Antibody Fv variants against a blue copper domain protein

The target was a blue (type 1) copper domain-containing protein from Bacteroidota.

Target sequence: MVVEETPAVEEVVMDETPVTEIIKLEEVEGAFTTTELNLKPGTYSFEVTNNGIDHEVAFVLAPNKEDIQESDFIADAMLTKTIKDGETASSKVPVTLEKGEYVYFCPLNNTPKYKLIVE

Starting Fv, with VH and VL each numbered sequentially: VH: QVQLVQSGAEVKKPGASVKVSCKASGYTFTSGSMHWVRQAPGQGLEWMGRINLLQGATKYAPRLQDRVTMTRDTSTSTVYMELSSLRSEDTAVYYCARLVSEPDAYWGQGTTVTVSS VL: DVVMTQSPLSLPVTLGQPASISCKSSQSLQRFMSHDGLNWFQQRPGQSPRRLIYEATSRASGVPDRFSGSGSGTDFTLKISRVEAEDVGVYYCMQSVQEPYTFGQGTRLEIK

The predicted pose of the binder on its target:
């Protein structure tokens, strides 16, 4: 009988458990090497590498608005530590991003604000 | 182990230029920046500038930026600092340094530059 | 430029006694999500400087635990719990938050 062909096996294949996607970024002096991100709504982790900068660097994600303040920073996206030359660190917890426009930048490295678009 | 070996002492007349070399070994040369710090006789330390070893980008102290040039040669793992239009006030020991690297900083042995007429 | 002010400038100390050096900055040395950008260097007579403390409180490799750094913001202190003969030299604080990096005037430590 159909018991062995339980559709539940197919539902397991279509597991809706949230999947955290890893976005890998690299900083060089004064810049990120990735200058724009286009994402869908979802859950992400940011992994950032310091490539050749002998001071600490960080990562800030914020809504794309005028006059961004520290209170606008998306706390979940902040790295577990600042990163020294040759180090890699990831965001503290998975970041759920909804549709909208964001910017990312590093205040310790004088980078531009780069667009991150979630559509 | 990290080593920074600088070129030998120099005696110059006012108005001349000096170019000091700093040869690095014991680490990946294109990692971080090399800084230059000088110390006039009996005086404290003065930061002169740095060069990012990966990109070659420079930053100089504003007081010196019109007279100082820093370059690097990745093929020989060597950094150079050139100071032009020398004055008697430029008499100092000049150090190259991995000044802010972590966990440890490293300094060259120093190069004495004497400017006298 | 960030001005770094050390006191005292001359510090005679009896062997085995503690020593304390103050460093004050004209601007906060706090860094975003990071430790304060304050460094302590020691320069023994006739030698190149060496770093003792980075990030205000972290000892560099091989630095004896009798050296400690403390403070935050604009006020920092280097302490030597028991001064030894090899500690003779000049001590400098340096900020590494904003270029140009700047040093204090130095504190000459001598055994009296």
């Amino acid at each position: 009988m159909v018991v062995e062909e339980t559709p539940a096996v197919e539902e397991v294949v279509m597991d809706e458990t949230p999947v955290t996607e890893i976005i890998k970024l690299e900083e060089v002096e004064g810049a990120f090497t990735t200058t724009e991100l286009n994402l869908k709504p979802g859950t992400y982790s940011f992994e950032v590498t310091n490539n050749g900068i002998d001071h600490e660097v960080a990562f800030v994600l914020a809504p794309n608005k005028e006059d961004i303040q520290e209170s606008d920073f998306i706390a979940d996206a902040m790295l577990t530590k600042t990163i020294k030359d040759g180090e890699t660190a990831s965001s503290k917890v998975p970041v759920t991003l909804e549709k909208g426009e964001y910017v990312y930048f590093c205040p310790l490295n004088n980078t531009p604000k780069y667009k991150l678009i979630v559509e | 182990q990290v080593q920074l070996v600088q070129s030998g002492a120099e005696v110059k007349k006012p108005g001349a230029s000096v170019k000091v070399s700093c040869k690095a070994s014991g680490y990946t040369f294109t990692s971080g920046s090399m800084h230059w710090v000088r110390q006039a006789p009996g005086q404290g330390l003065e930061w002169m500038g740095r060069i990012n070893l990966l990109q070659g980008a420079t930053k100089y102290a504003p007081r010196l930026q019109d007279r100082v040039t820093m370059t690097r040669d990745t093929s020989t793992s060597t950094v150079y600092m050139e100071l032009s239009s020398l004055r008697s006030e430029d008499t100092a020991v000049y150090y190259c340094a991995r000044l802010v690297s972590e966990p440890d900083a490293y300094w060259g042995q120093g190069t004495t530059v004497t400017v006298s007429s | 430029d960030v001005v770094m002010t050390q006191s005292p400038l001359s510090l005679p100390v009896t062997l085995g006694q503690p020593a304390s050096i103050s460093c004050k900055s004209s601007q906060s040395l706090q860094r975003f999500m990071s430790h304060d950008g304050l460094n302590w260097f020691q320069q023994r007579p006739g030698q190149s400087p060496r770093r003792l403390i980075y990030e205000a409180t972290s000892r560099a490799s091989g630095v004896p635990d009798r050296f400690s750094g403390s403070g935050s913001g604009t006020d920092f202190t280097l302490k030597i719990s028991r001064v030894e003969a090899e500690d003779v030299g000049v001590y400098y604080c340096m900020q590494s938050v904003q270029e140009p990096y700047t040093f204090g005037q130095g504190t000459r430590l001598e055994i009296k």

Every effect reported here rests on a computed assessment of a predicted interface, so neither structures nor outcomes were measured.

Round 1 tested VH V100H + VL F32H. VH Val100 had rested against target Asp54, and VL Phe32 against target Ala58, Val60, Phe73, Pro107 and Leu108. The pair was expected to reduce affinity. No reliable pose emerged. Polar histidine may have suited that hydrophobic patch poorly, but the two changes could not be separated.

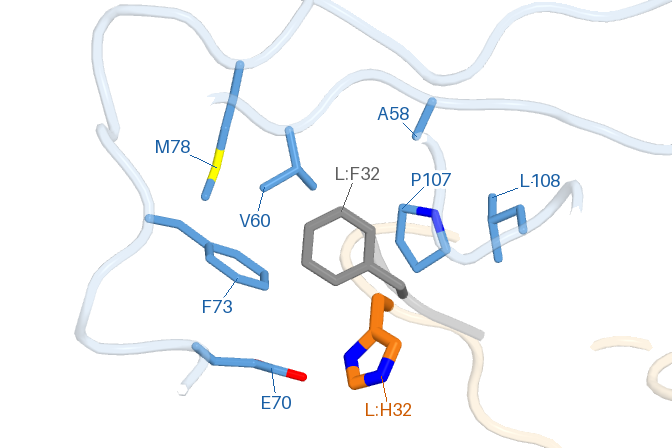
VL F32H overlaid on the earlier pose, with the old side chain gray, the new one orange and target residues, including Val60, Phe73 and Pro107, blue. Only one of the repeated predictions is pictured each time, with dashes for its possible hydrogen bonds; the text follows the consensus of the predictions, so the two can differ.

Round 2 made VH Q55N, shortening a glutamine that lay against target Glu29 and hydrogen-bonded to its backbone. This was predicted to be harmful. The complex could not be placed with confidence, though the shorter amide may have been unable to reach that backbone.

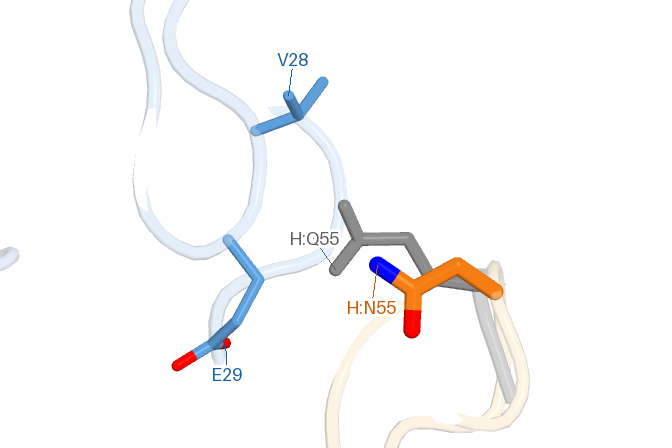
VH Q55N overlaid on the earlier pose, beside target Val28 and Glu29.

In round 3, VL S34A removed a hydroxyl that hydrogen-bonded to target Glu56. The change was expected to enhance affinity and entered the baseline. The alanine met target Leu108. VH Ser33 gained a hydrogen bond to target Glu29, VH Ser101 reached target Asp54, and VL Met33 reached target Thr82. Meanwhile, VH Arg50 lost its salt bridge to target Glu29, and VL Phe32 left target Leu108. A small nonpolar residue probably let the loop settle better at the edge of the hydrophobic patch.

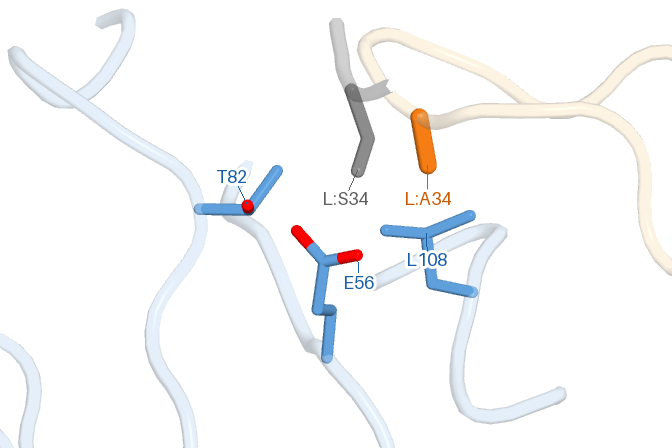
VL S34A with target Glu56, Thr82 and Leu108.

Round 4 introduced VL H35D in CDR-L1, where the histidine had no lasting target contact. Predicted to be helpful, it was carried forward. The aspartate had no lasting contact either, and hydrogen bonds from VH Ser33 to target Glu29 and from VH Asn52 to the target Gly52 backbone disappeared. The contacts did not explain the gain.

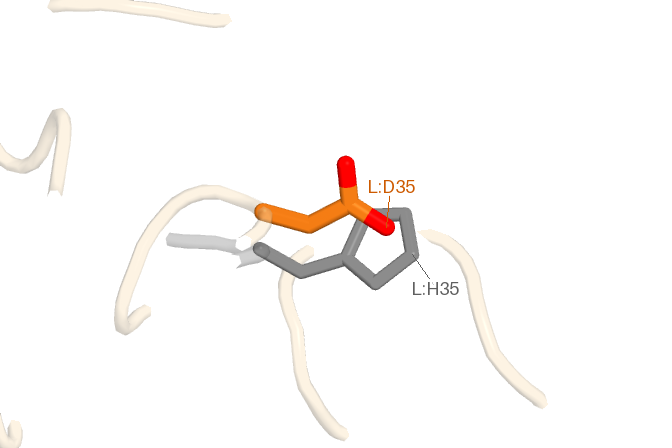
VL H35D, with no target residue near enough to be drawn.

Round 5 tried VH S101N at a CDR-H3 serine lying against target Asp54. It was expected to reduce affinity sharply. Asparagine kept that contact, while VH Arg50 regained its salt bridge to target Glu29 and VH Asn52 its bond to target Gly52. The larger side chain may have strained the loop, but the contacts showed no clear cause.

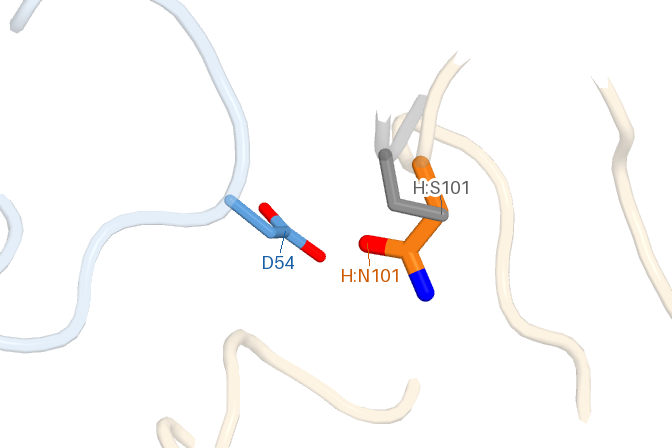
VH S101N beside target Asp54.

Round 6 combined VH G32Q + VH Q55Y. The glycine had shared a backbone hydrogen bond with target Gly52, while the glutamine touched target Val28 and bonded to the target Glu29 backbone. The combination was predicted to be very harmful. It gave no dependable pose, and added bulk at either site could have disturbed these close backbone contacts.

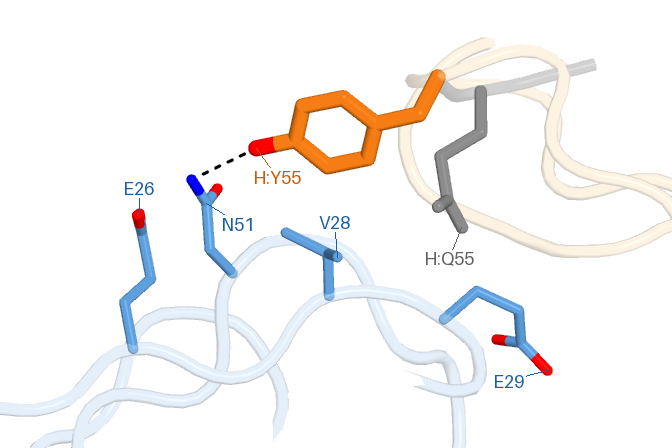
VH Q55Y with target Glu26, Val28, Glu29 and Asn51.

Round 7 tested VH N52H + VL M33F. The asparagine had touched and hydrogen-bonded to target Glu29, and the methionine had lain along target Met78, Lys81 and Thr82. Together they were expected to reduce affinity greatly. The binding arrangement was uncertain. Either rigid ring might have fitted poorly where a slimmer side chain had been.

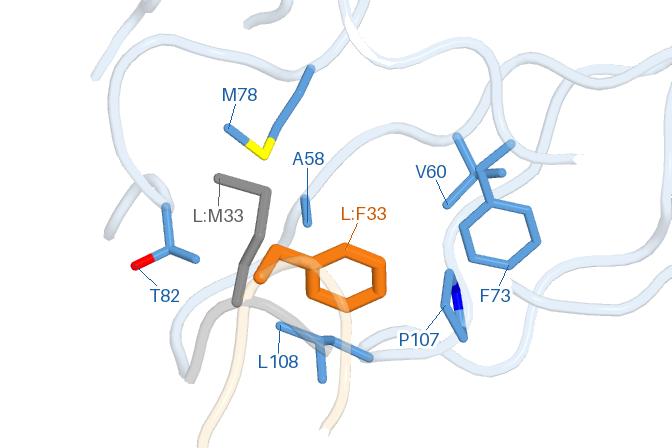
VL M33F near target residues including Phe73, Met78 and Thr82.

In round 8, VH Q55V replaced the glutamine that contacted target Val28 and the target Glu29 backbone. This change was predicted to be strongly harmful. Valine only grazed Val28, which VH Leu54 now touched, and VL Arg31 lost its salt bridge to target Glu56. Taken with the asparagine result, this suggested that the position needed both reach and a hydrogen-bonding tip.

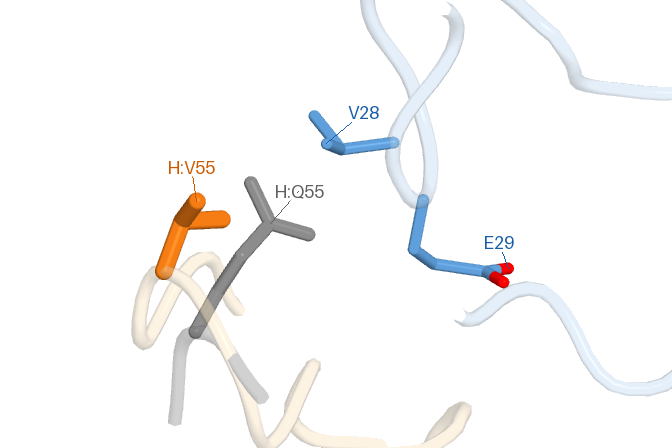
VH Q55V beside target Val28 and Glu29.

Round 9 made VL F32T, removing the ring that covered target Ala58, Val60, Phe73, Met78 and Pro107. Threonine was expected to reduce affinity substantially. No trustworthy pose was found, probably because a small, partly polar side chain could not cover so broad a nonpolar surface.

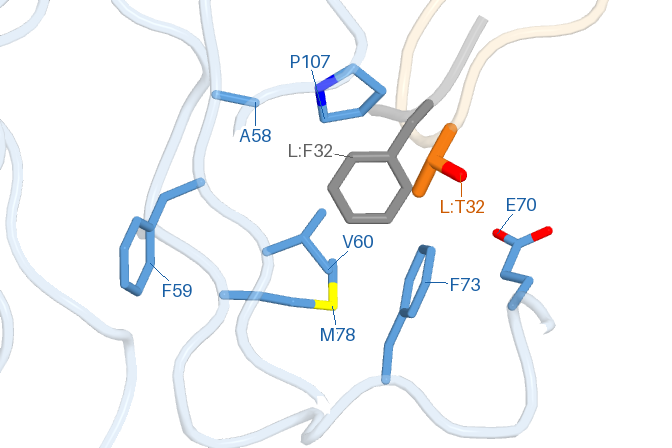
VL F32T with target residues including Ala58, Val60, Phe73 and Pro107.

Round 10 introduced VH G32R + VH N52F. The glycine had bonded to the target Gly52 backbone, and the asparagine to target Glu29. The pair was predicted to be severely harmful, and its placement was unresolved. Crowding near the backbone or the loss of a polar partner for the glutamate could each have contributed.

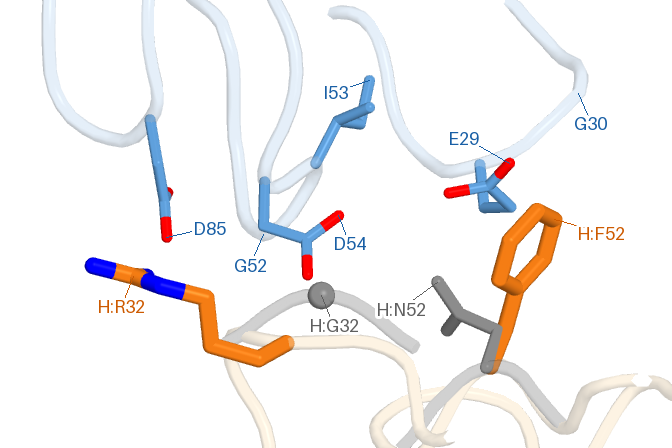
VH G32R + VH N52F overlaid on the earlier pose, near target Glu29, Gly52, Asp54 and Asp85.

In round 11, VL A34F enlarged the alanine that touched target Leu108. The change was expected to reduce affinity by a wide margin. The Fv had no well-defined position on the target. Since alanine had outranked both serine and phenylalanine, the site seemed to suit a nonpolar group only if it was small.

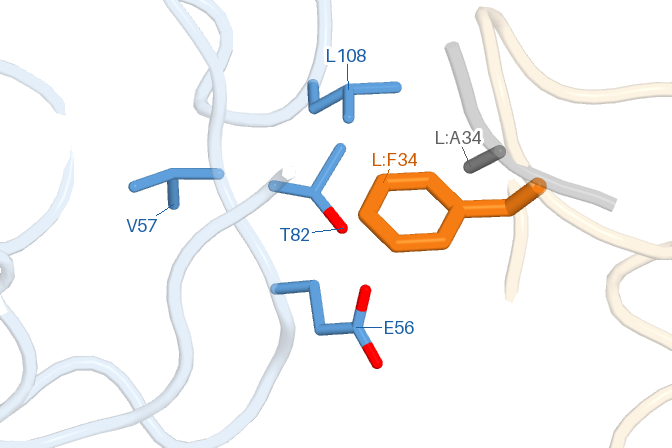
VL A34F with target Glu56, Val57, Thr82 and Leu108.

Round 12 tested VH R98Q + VH S101N. Both original residues had met target Asp54, the arginine through a salt bridge. This variant was predicted to be very harmful. Glutamine made no persistent contact, asparagine only brushed Asp54, and VL Met33 lost target Met78. Removing the charge may have mattered, but VH S101N had already fared very poorly alone, leaving the arginine's share unknown.

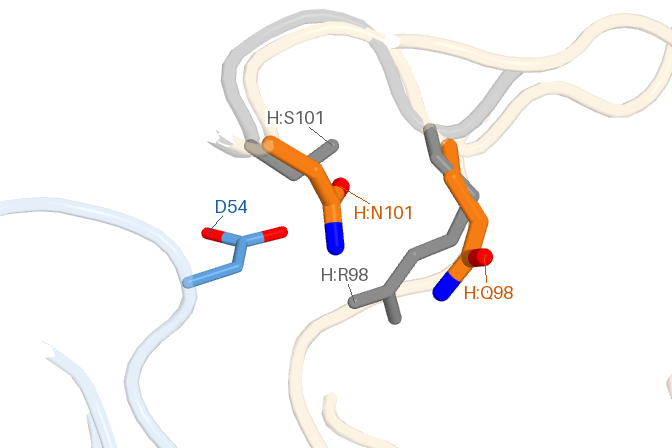
VH R98Q + VH S101N around target Asp54.

Round 13 combined VL M33S + VL A34H. The methionine had contacted target Met78, Lys81 and Thr82, and the alanine target Leu108. These changes were expected to reduce affinity markedly. Without a reliable pose, lost packing at VL position 33 and crowding at VL position 34 both remained plausible.

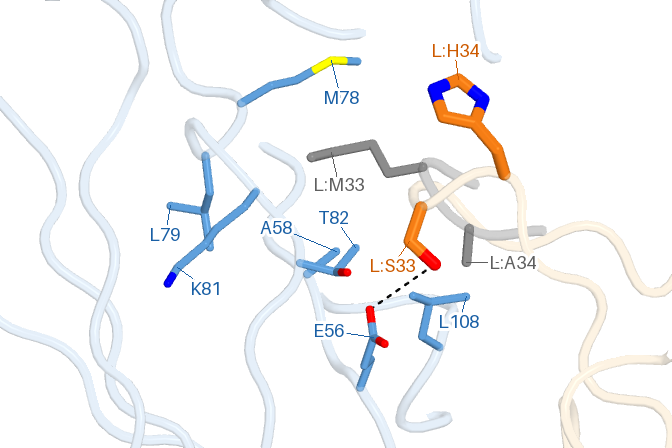
VL M33S + VL A34H near target Met78, Lys81, Thr82 and Leu108.

Round 14 made VL G37A + VL E99D, in CDR-L1 and CDR-L3 respectively. Neither original residue had consistently touched the target. The pair was predicted to be helpful and joined the baseline. VL Ala37 still had no stable contact and VL Asp99 only skimmed target Asn110, but the pose shifted. VH His35 gained a hydrogen bond to target Asp54, VH Arg50 a salt bridge to target Glu29, and VH Asn52 a bond to the target Gly52 backbone. VH Arg98 and VH Ser101 let go of Asp54, and VH Glu102 was no longer near the like charge of target Glu56. The benefit was probably indirect and could not be assigned to either change.

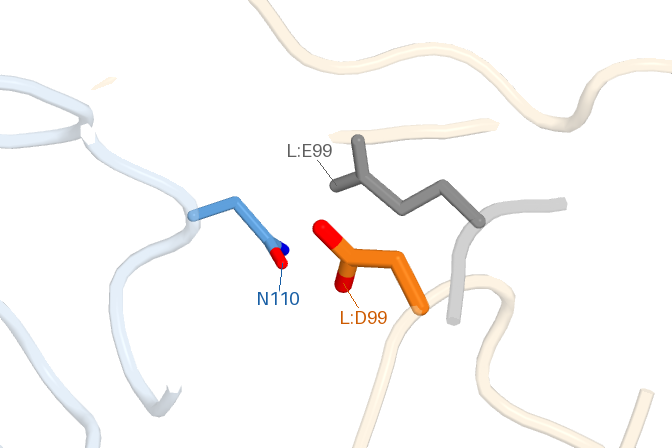
VL E99D beside target Asn110.

In round 15, VL F32G removed the side chain then resting on target Ala58, Val60, Pro107 and Leu108. Glycine was predicted to be highly harmful. No convincing pose remained. As with threonine, lost hydrophobic coverage was the likely cause, perhaps compounded by a looser loop.

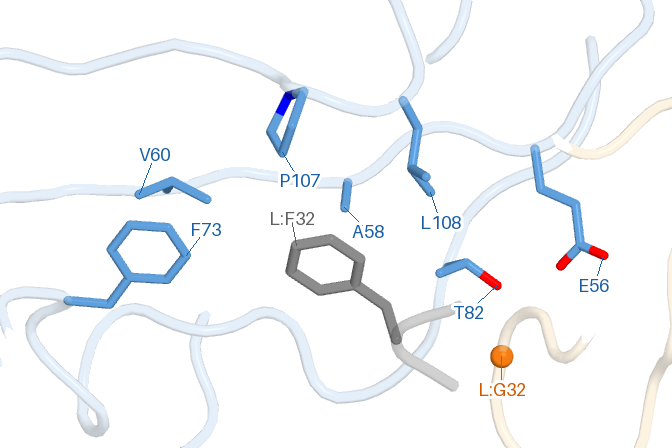
VL F32G overlaid on the earlier pose, near target Ala58, Val60, Pro107 and Leu108.

Round 16 tried VL D35Y. In this baseline the aspartate formed a salt bridge with target Lys84 and, through its backbone, a hydrogen bond to target Glu56, despite their like charges. Tyrosine was expected to reduce affinity greatly. The pose was uncertain, but a bulky neutral ring would have given up the salt bridge and may have crowded the loop.

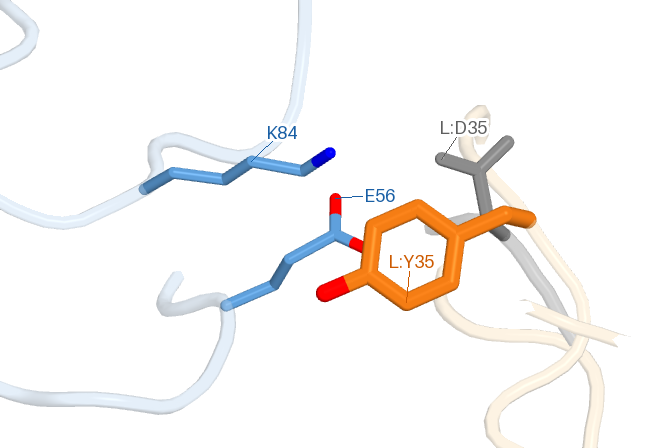
VL D35Y overlaid on the earlier pose, with target Glu56 and Lys84.

The best design was the baseline from round 14, carrying VL S34A + H35D + G37A + E99D with VH unchanged. These changes were expected to enhance affinity greatly over the start, and the interface was predicted with moderate confidence.

Final Fv: VH: QVQLVQSGAEVKKPGASVKVSCKASGYTFTSGSMHWVRQAPGQGLEWMGRINLLQGATKYAPRLQDRVTMTRDTSTSTVYMELSSLRSEDTAVYYCARLVSEPDAYWGQGTTVTVSS VL: DVVMTQSPLSLPVTLGQPASISCKSSQSLQRFMADDALNWFQQRPGQSPRRLIYEATSRASGVPDRFSGSGSGTDFTLKISRVEAEDVGVYYCMQSVQDPYTFGQGTRLEIK

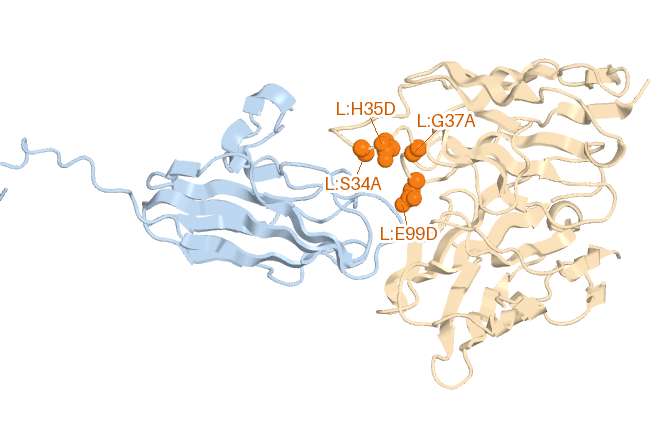
The whole final complex, with the target pale blue, the binder pale orange and side chains that differ from the start as orange spheres.

In VL, the predictions favored a large hydrophobic side chain, Phe32, over target Ala58, Val60, Pro107 and Leu108. Nearby they preferred small, nonpolar Ala34 and short, acidic Asp35, which in the final pose joined VL Glu55 and VH Glu102 in pairing with target Lys84. VL Ala37 and Asp99 were favored as a pair despite little direct contact.

In VH, the modelled interface was mostly polar. The long amide of Gln55, reaching the target Glu29 backbone, and the small Ser101 both outranked their single replacements. VH Arg50 paired with target Glu29, VH Gly32 and Asn52 bonded to target Gly52, and VH Ser33 and His35 bonded to target Asp54, though none of these was tested alone.

The predictions argued against shrinking VL Phe32, shortening VH Gln55, enlarging VH Ser101, or placing aromatic rings at VL positions 34 and 35. Bulk at VH positions 32 and 52 and replacement of VL Met33 also looked unfavorable, on the weaker evidence of paired changes.